# An antibody Fv against a Mycoplasmatota YlxR family protein

## The covered surface

The binder covers a largely helical face of a YlxR family protein from Mycoplasmatota, together with an adjoining loop. The antibody's heavy chain (HC) makes most of the contacts, and its light chain (LC) reaches the edge. Structures and changes in binding alike come from computational prediction, with no laboratory measurement.

Target sequence: MKNEINYTRKCIATNQIVPINQLVRFDFVRSTNTVTLDLQKDKKGRGAYFIPATKNWELICKSRALNRTFKANISKETYEELFKQLQEVLHEQEK

Starting design: VH: QVQLQESGPGLVKPSETLSLTCTVSGFLFDVNYWSWIRQPPGKGLEWIGYISPSEKTKFHSPLKSRVTISVDTSKNQFSLKLSSVTAADTAVYYCAKNFVILPNPNLVLFLLDYWGQGTLVTVSS VL: DIQMTQSPSSLSASVGDRVTITCRASENINGKLAWYQQKQGKAPKLLLYAVSYLEDGVPSRFSGSGSGTDYTLTISSLQPEDFATYFCQHASSSSNTFGQGTKLEIK

Here is the predicted structure of the unmutated complex.
């Protein structure tokens, strides 16, 4: 099981601190300035987390929370690609 | 100020098409799911359907053959069309924003956290 | 389609009473349940979701419980503003059915 260690992280949208199994991880690699969705929570970059909800993603977009958290210029296109991947996660759970 | 506001004719003749538009402000339109719900006078709530950010739709099965939901992203609007109406379609119609959440990896919920004030549509000769 | 059956259909109570409303699904809904409050002439308001999670701004006197097919909404000490109709909802992407409602009236 990949989630054998139970720990907490802060949601960057709401600042709530919750168990890791309630969170989605973004992985940031500074050398390439890339943010990716890390569903398995096994990537090696700098992490940021949020409670996966449409209102929280909206807060992240409005505040550009990834830019602030990673102290990097994260493009609009990156936000759009991340959202597309999040939509696929929602569709998997519906099926 | 966030708002969802229904608009459209309050009276529709039998066999015609009911057509409503919801204008949205205060939300990012293209990252949200949008629903229509109706409530016959003095009765309960009936979910009609939603449209996703990728413009995929889902409808309440008994209504599916008569319902179209569409978006106009440039105007922050989504619309309902219900064809071949009868007196049974008389109701208050609400537009609403879905709040979609995965509380754990195996569970997705489709909730309705912001509602318009509703508009009565009467189907009558 | 999944049917949501609420009981009672209506109930009279006094301020300060503990009130329980039940919702039964026609099959297991795995906690995909929400509760809404509707005051007369107004749009519904989300109260609880995922069985027991309170929406922002909802007082702690509201609580929810249940699993499988059987769910309850409890108001621990009824307040004047709680007189309304309450709806449960199967909160699924393809089967968004509401219960028929429970009207809570002042005794």
């Amino acid at each position: 099981m990949k989630n054998e260690i139970n720990y907490t992280r802060k949601c960057i949208a709401t600042n709530q601190i919750v168990p890791i199994n309630q969170l989605v991880r973004f992985d940031f690699v500074r050398s390439t300035n890339t943010v990716t969705l890390d569903l398995q929570k096994d990537k090696k970059g700098r992490g940021a987390y949020f409670i996966p909800a449409t209102k929280n993603w909206e807060l992240i977009c409005k505040s550009r929370a990834l830019n602030r958290t990673f102290k990097a210029n994260i493009s609009k296109e990156t936000y759009e690609e991340l959202f597309k991947q999040l939509q696929e996660v929602l569709h998997e759970q519906e099926k | 100020q966030v708002q969802l506001q229904e608009s459209g004719p309050g009276l529709v003749k039998p066999s015609e098409t009911l057509s409503l538009t919801c204008t949205v402000s205060g939300f990012l339109f293209d990252v949200n799911y949008w629903s229509w719900i109706r409530q016959p006078p003095g009765k309960g709530l009936e979910w009609i359907g939603y449209i996703s950010p990728s413009e995929k739709t889902k409808f309440h099965s008994p209504l599916k053959s008569r319902v179209t939901i569409s978006v106009d992203t440039s105007k922050n609007q989504f619309s309902l069309k219900l064809s071949s109406v009868t007196a049974a379609d008389t109701a208050v119609y609400y537009c609403a924003k879905n709040f979609v959440i995965l509380p754990n990896p195996n569970l997705v919920l489709f909730l309705l956290d912001y509602w318009g004030q509703g508009t009565l549509v009467t189907v009558s000769s | 389609d999944i049917q949501m059956t609420q009981s009672p259909s209506s109930l009279s109570a006094s301020v300060g009473d503990r009130v329980t409303i039940t919702c039964r699904a026609s099959e297991n809904i795995n906690g995909k349940l929400a509760w809404y409050q509707q005051k007369q002439g107004k749009a519904p308001k989300l109260l609880l979701y995922a069985v027991s999670y309170l929406e922002d701004g909802v007082p702690s006197r509201f609580s929810g419980s249940g699993s499988g097919t059987d769910y309850t909404l409890t108001i621990s000490s009824l307040q004047p503003e709680d007189f309304a109709t309450y709806f449960c909802q199967h909160a699924s992407s393809s089967s968004n059915t509401f219960g028929q409602g429970t009207k809570l009236e002042i005794k």

Numbering runs sequentially along each chain rather than by an antibody scheme. Binder residues carry HC or LC, and unprefixed residues are the target's. Each mutant is built from, and compared with, the best design so far, called the incumbent.

## Around Thr54 and Phe83

With HC V31I + HC V100I, computed binding goes up, and this mutant becomes the incumbent. In CDR-H1, HC Ile31 keeps valine's contacts with Glu58 and Phe83 but loses Trp57. In CDR-H3, HC Ile100 retains the backbone hydrogen bonds to Thr54 and the packing against Thr54 and Leu90. Each isoleucine adds a carbon to a branched nonpolar side chain, but no new contact explains the gain.

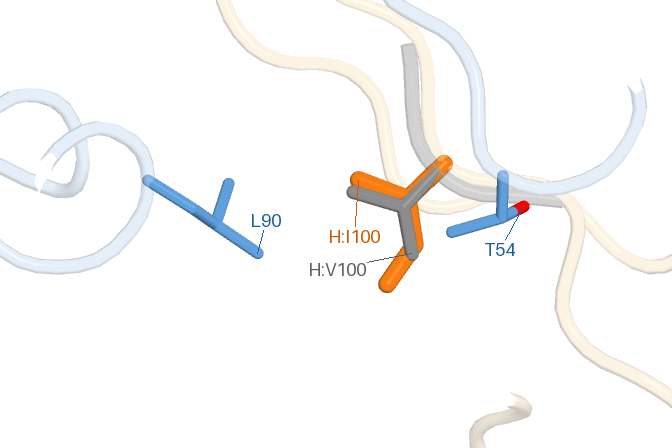
HC V100I beside Thr54 and Leu90, with the old side chain gray, the new one orange and target residues blue. These views use one predicted model apiece and draw its polar contacts as dashes; only those that persist from model to model count as bonds in the text.

HC S54F + HC P105L makes predicted binding stronger, and both mutations are carried forward. In CDR-H2, HC Ser54 has no lasting contact, whereas phenylalanine lies against Phe83, Lys84 and Gln87. In CDR-H3, HC Pro105 only grazes Asn21 and Gln93, whereas leucine reaches Pro52. Both bring hydrophobic bulk to nonpolar target side chains, and either may be responsible.

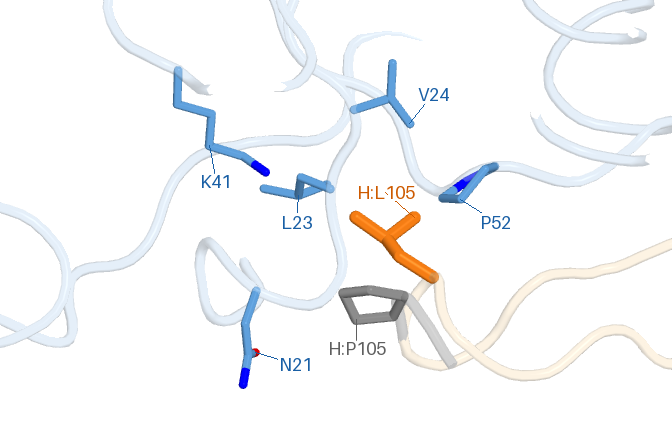
HC P105L among Asn21, Leu23, Val24, Lys41 and Pro52.

## The helical face

Computed binding goes down sharply with HC L28Y + HC F54W. In the incumbent, HC Leu28 of CDR-H1 rests against Glu58 and Lys62 and hydrogen-bonds to Glu58 through its backbone, while HC Phe54 covers the Phe83 patch. The mutant cannot be placed reliably on the target, so its contacts are unknown. One or both larger side chains may be too bulky.

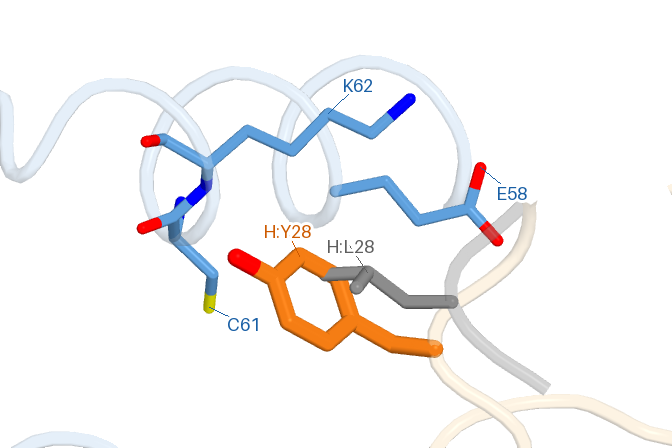
HC L28Y near Glu58, Cys61 and Lys62.

HC I31F + HC V108L also leaves predicted binding much weaker. HC Phe31 keeps Phe83 but exchanges Trp57 and Glu58 for Cys61. In CDR-H3, HC Leu108 adds Glu94 to valine's partners, Leu90 and Gln93. Elsewhere, HC Leu105 leaves Pro52, HC Phe110 leaves Leu90, and LC Ser93 loses its hydrogen bond to Glu94. The extra volume may unsettle the neighbouring loops.

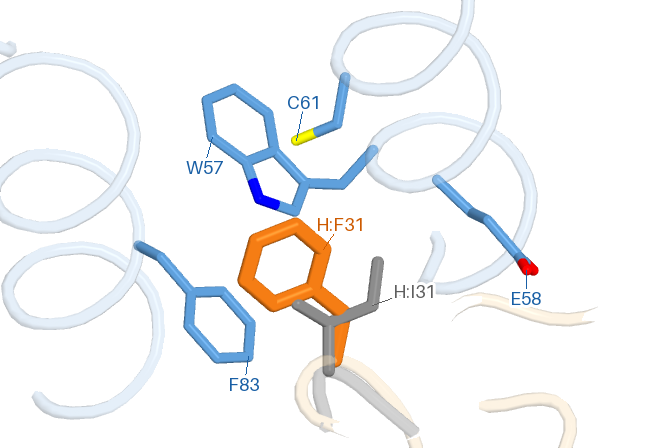
HC I31F with Trp57, Glu58, Cys61 and Phe83.

For HC I100T + HC N106A, computed binding goes down a long way. HC Thr100 preserves the backbone hydrogen bonds and the Leu90 contact but no longer packs against Thr54, and HC Tyr33 and HC Phe110 lose Leu90. HC residue 106, in CDR-H3, only brushes Gln93 in either form. A hydroxyl in a nonpolar site is a plausible cause, though the alanine could alter the loop.

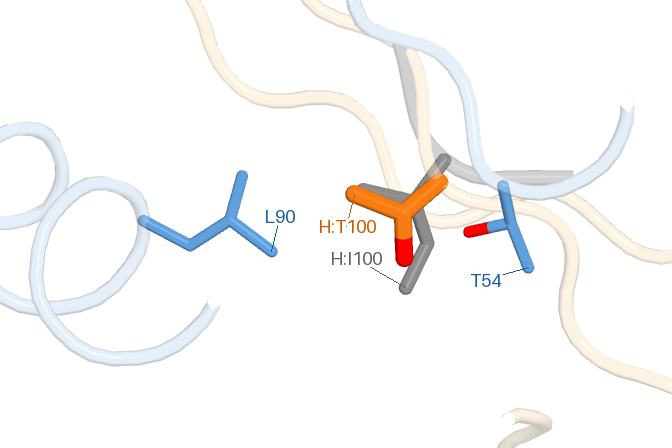
HC I100T beside Thr54 and Leu90.

Predicted binding is far weaker with HC Y33Q + HC I100M. HC Tyr33, in CDR-H1, hydrogen-bonds to Gln87 and leans on Leu90, while glutamine scarcely reaches Gln87. HC Met100 keeps the backbone bonds and Leu90 but trades packing against Thr54 for Glu94. Replacing a ring and a branched side chain with flexible ones may loosen the fit.

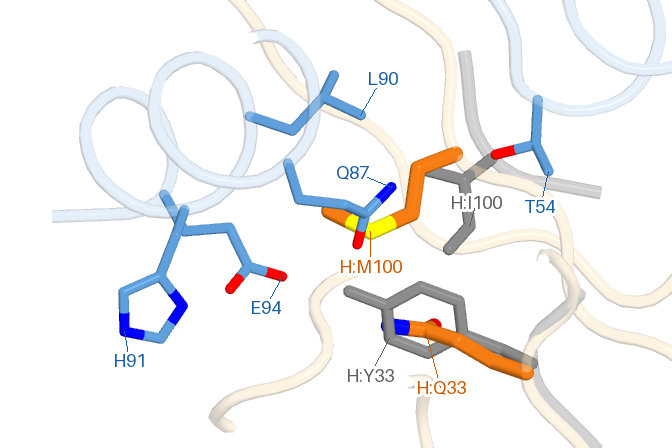
HC I100M and HC Y33Q with Thr54, Gln87, Leu90, His91 and Glu94.

HC P53Y + HC N106S sends computed binding down. HC Pro53 sits against Phe83, but tyrosine finds no stable partner, and the adjacent HC Phe54 loses Lys84 and Gln87. HC Ser106 stays as marginal to Gln93 as asparagine. The rigid proline may hold CDR-H2 in shape, although its effect is not isolated.

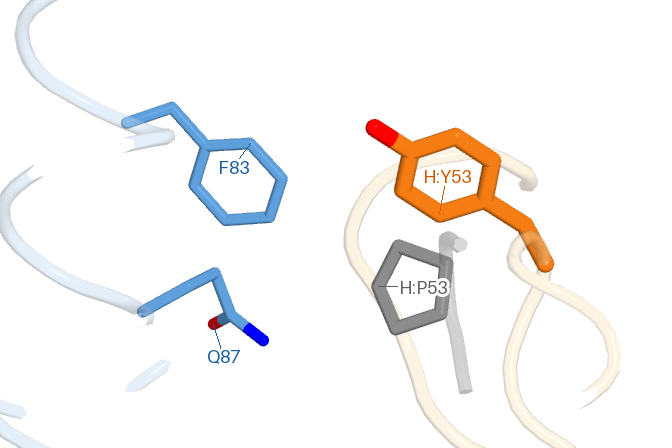
HC P53Y near Phe83 and Gln87.

## CDR-H3, from Asn21 to Glu94

With HC P103Y + HC F110Y, predicted binding is stronger, and the mutant takes over as incumbent. HC Pro103 skims Gln22, and its replacement makes no lasting contact. HC Tyr110 gives up phenylalanine's contact with Leu90 but stays against Glu94 and now hydrogen-bonds to it, a natural pairing of hydroxyl and carboxylate. HC Leu105 gains Asn21 and Gln22, while the salt bridge from HC Asp113 to Lys55 disappears. The new hydrogen bond, a reshaped loop or both could account for the gain.

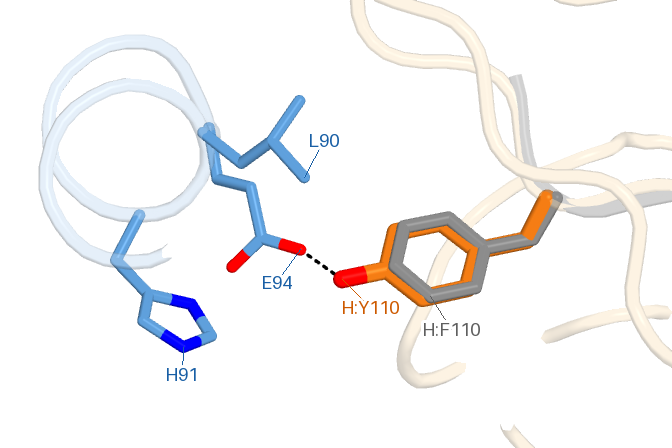
HC F110Y beside Leu90, His91 and Glu94.

Computed binding goes down for HC F99V + HC L105H. HC Phe99 spans Ala53 and Lys55, whereas the smaller valine reaches only Lys55. HC Leu105 nestles among Asn21, Gln22, Leu23 and Pro52, and histidine abandons them for a backbone hydrogen bond to Gln93. That bond probably cannot repay the packing lost at the two positions.

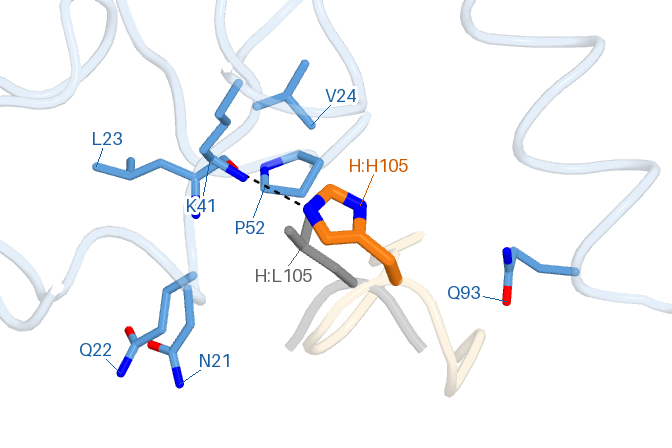
HC L105H with Asn21, Gln22, Leu23, Pro52 and Gln93.

HC N98G + HC N104I leaves predicted binding very much weaker. Both positions have only glancing contacts before and after, HC 98 with Thr54 and HC 104 near Asn21. Yet HC Ile100 stops packing against Thr54, and HC Leu105 loses Gln22 and Pro52. One or both asparagines may support the loop's conformation, which flexible glycine or branched isoleucine could disturb.

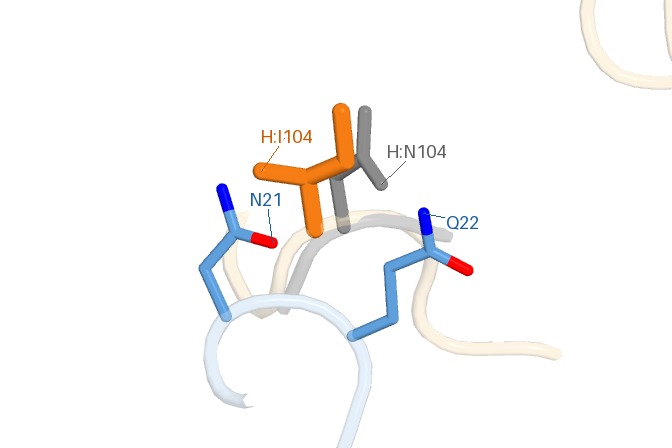
HC N104I near Asn21 and Gln22.

Under HC I101V + HC L105F, computed binding goes down. HC Val101 meets Ala53 just as isoleucine does, but HC Phe105 holds only Asn21 among leucine's partners. HC Val108 also loses Gln93, although the HC Asp113 salt bridge returns. As histidine also loses this packing, the site around Pro52 seems to suit leucine's shape better than a flat ring.

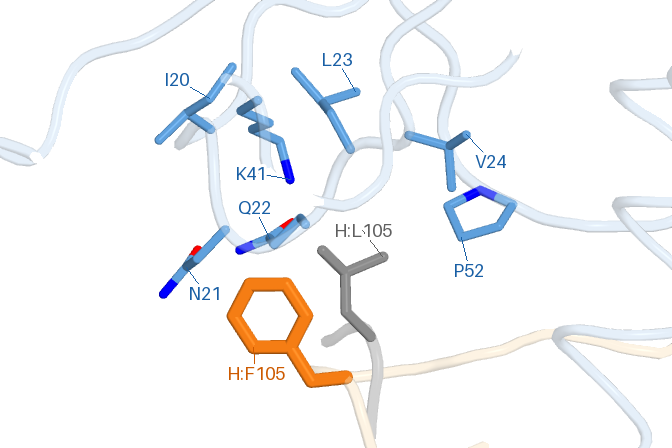
HC L105F among Asn21, Gln22, Leu23 and Pro52.

## The rim and the core

Predicted binding is essentially unchanged by HC D30L + LC D56G, and the incumbent stays. HC Asp30, in CDR-H1, only grazes Phe83, and leucine forms no lasting contact. LC residue 56, in CDR-L2, is clear of the target in both forms. Neither charge appears important at this distance.

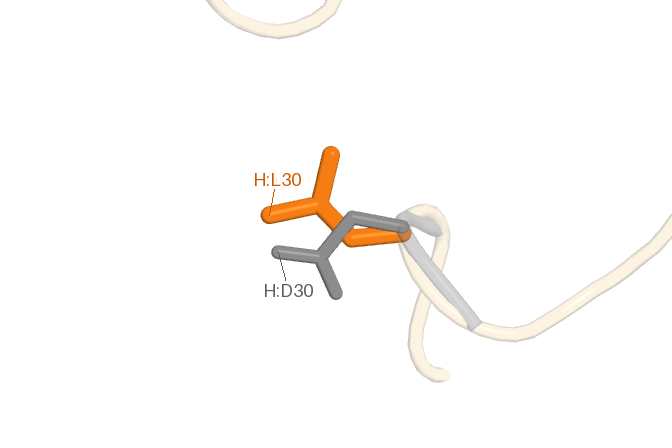
HC D30L, with no target residue close enough to be drawn.

HC F54S + HC L105H makes predicted binding weaker. Restoring HC Ser54 removes the contacts with Phe83 and Gln87, and HC His105 again forfeits leucine's packing, this time just brushing Asn21. Both hydrophobic contacts probably matter, but their shares cannot be separated.

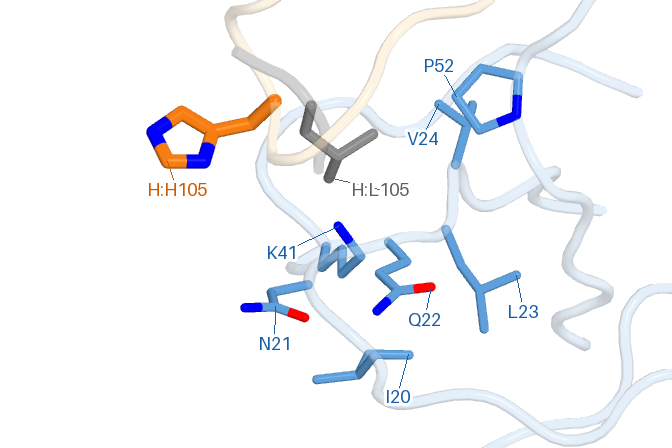
HC L105H among Asn21, Gln22, Leu23 and Pro52.

With HC Y33H + HC Y110F, computed binding goes down. The shorter HC His33 loses tyrosine's hydrogen bond and packing with Gln87. HC Phe110 still lies against Glu94 but lacks the hydroxyl to bond with it. The result suggests that at least one of these tyrosines is valuable for its polar tip.

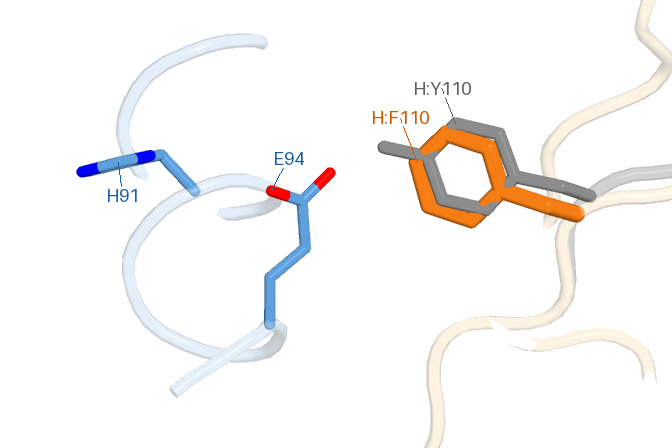
HC Y110F beside His91 and Glu94.

Computed binding holds roughly level with HC I31V + HC I100V, so the incumbent keeps its isoleucines. HC Val31 regains Trp57, while HC Val100 keeps its backbone bonds but loses packing against Thr54 and Leu90. HC Tyr33 picks up Thr54, and HC Phe54 picks up Lys84. These shifts may offset one another, and the earlier advantage of the isoleucines seems to depend on the surrounding sequence.

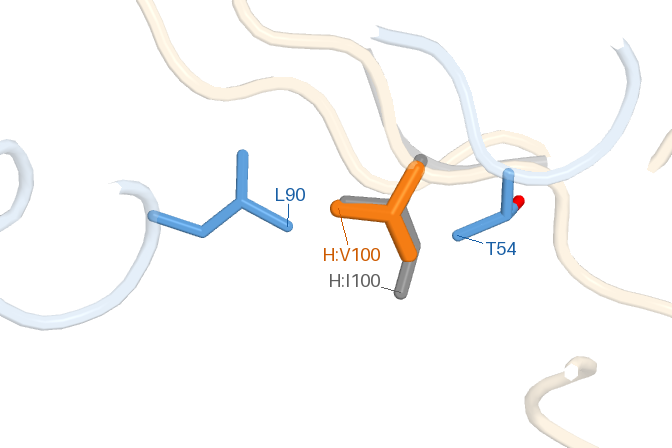
HC I100V beside Thr54 and Leu90.

## The whole interface

The best design carries HC V31I + HC S54F + HC V100I + HC P103Y + HC P105L + HC F110Y. Its predicted binding is much stronger than that of the starting design, and its interface is modelled with confidence.

Final design: VH: QVQLQESGPGLVKPSETLSLTCTVSGFLFDINYWSWIRQPPGKGLEWIGYISPFEKTKFHSPLKSRVTISVDTSKNQFSLKLSSVTAADTAVYYCAKNFIILYNLNLVLYLLDYWGQGTLVTVSS VL: DIQMTQSPSSLSASVGDRVTITCRASENINGKLAWYQQKQGKAPKLLLYAVSYLEDGVPSRFSGSGSGTDYTLTISSLQPEDFATYFCQHASSSSNTFGQGTKLEIK

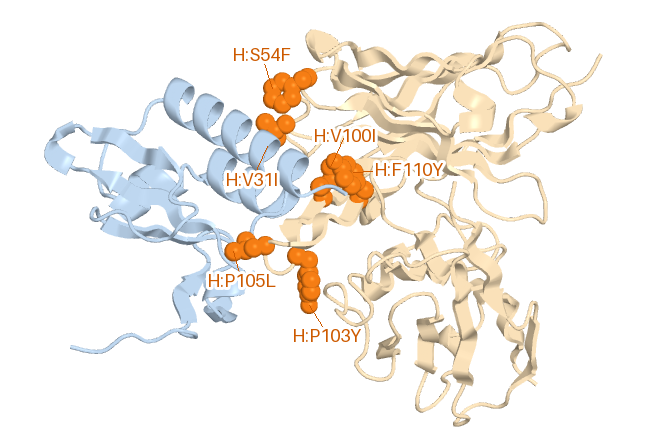
The whole final complex, with the target pale blue, the binder pale orange and side chains that differ from the start as orange spheres.

The predictions favor a CDR-H3 that pairs backbone to backbone with Pro52 and Thr54, through HC Leu102 and HC Ile100. Around this anchor they favor nonpolar side chains: isoleucine or valine at HC 31 and HC 100, leucine at HC 105 beside Leu23 and Pro52, phenylalanine at HC 99 over Ala53 and Lys55, and HC Pro53 and HC Phe54 against Phe83. The polar residues Gln87 and Glu94 appear best served by tyrosines at HC 33 and HC 110. Hydrogen bonds from CDR-H1 to Glu58 and Lys62, and a salt bridge from LC Glu55 to Lys55, complete the modelled interface.

Because every mutation is tested with a partner, the cautions are inferences. The predictions argue against larger side chains at HC 28, 31, 53, 54 and 108, threonine or methionine at HC 100, and histidine or phenylalanine at HC 105. They also favor keeping HC Asn98 and HC Asn104, which make little contact themselves but may position the residues that do.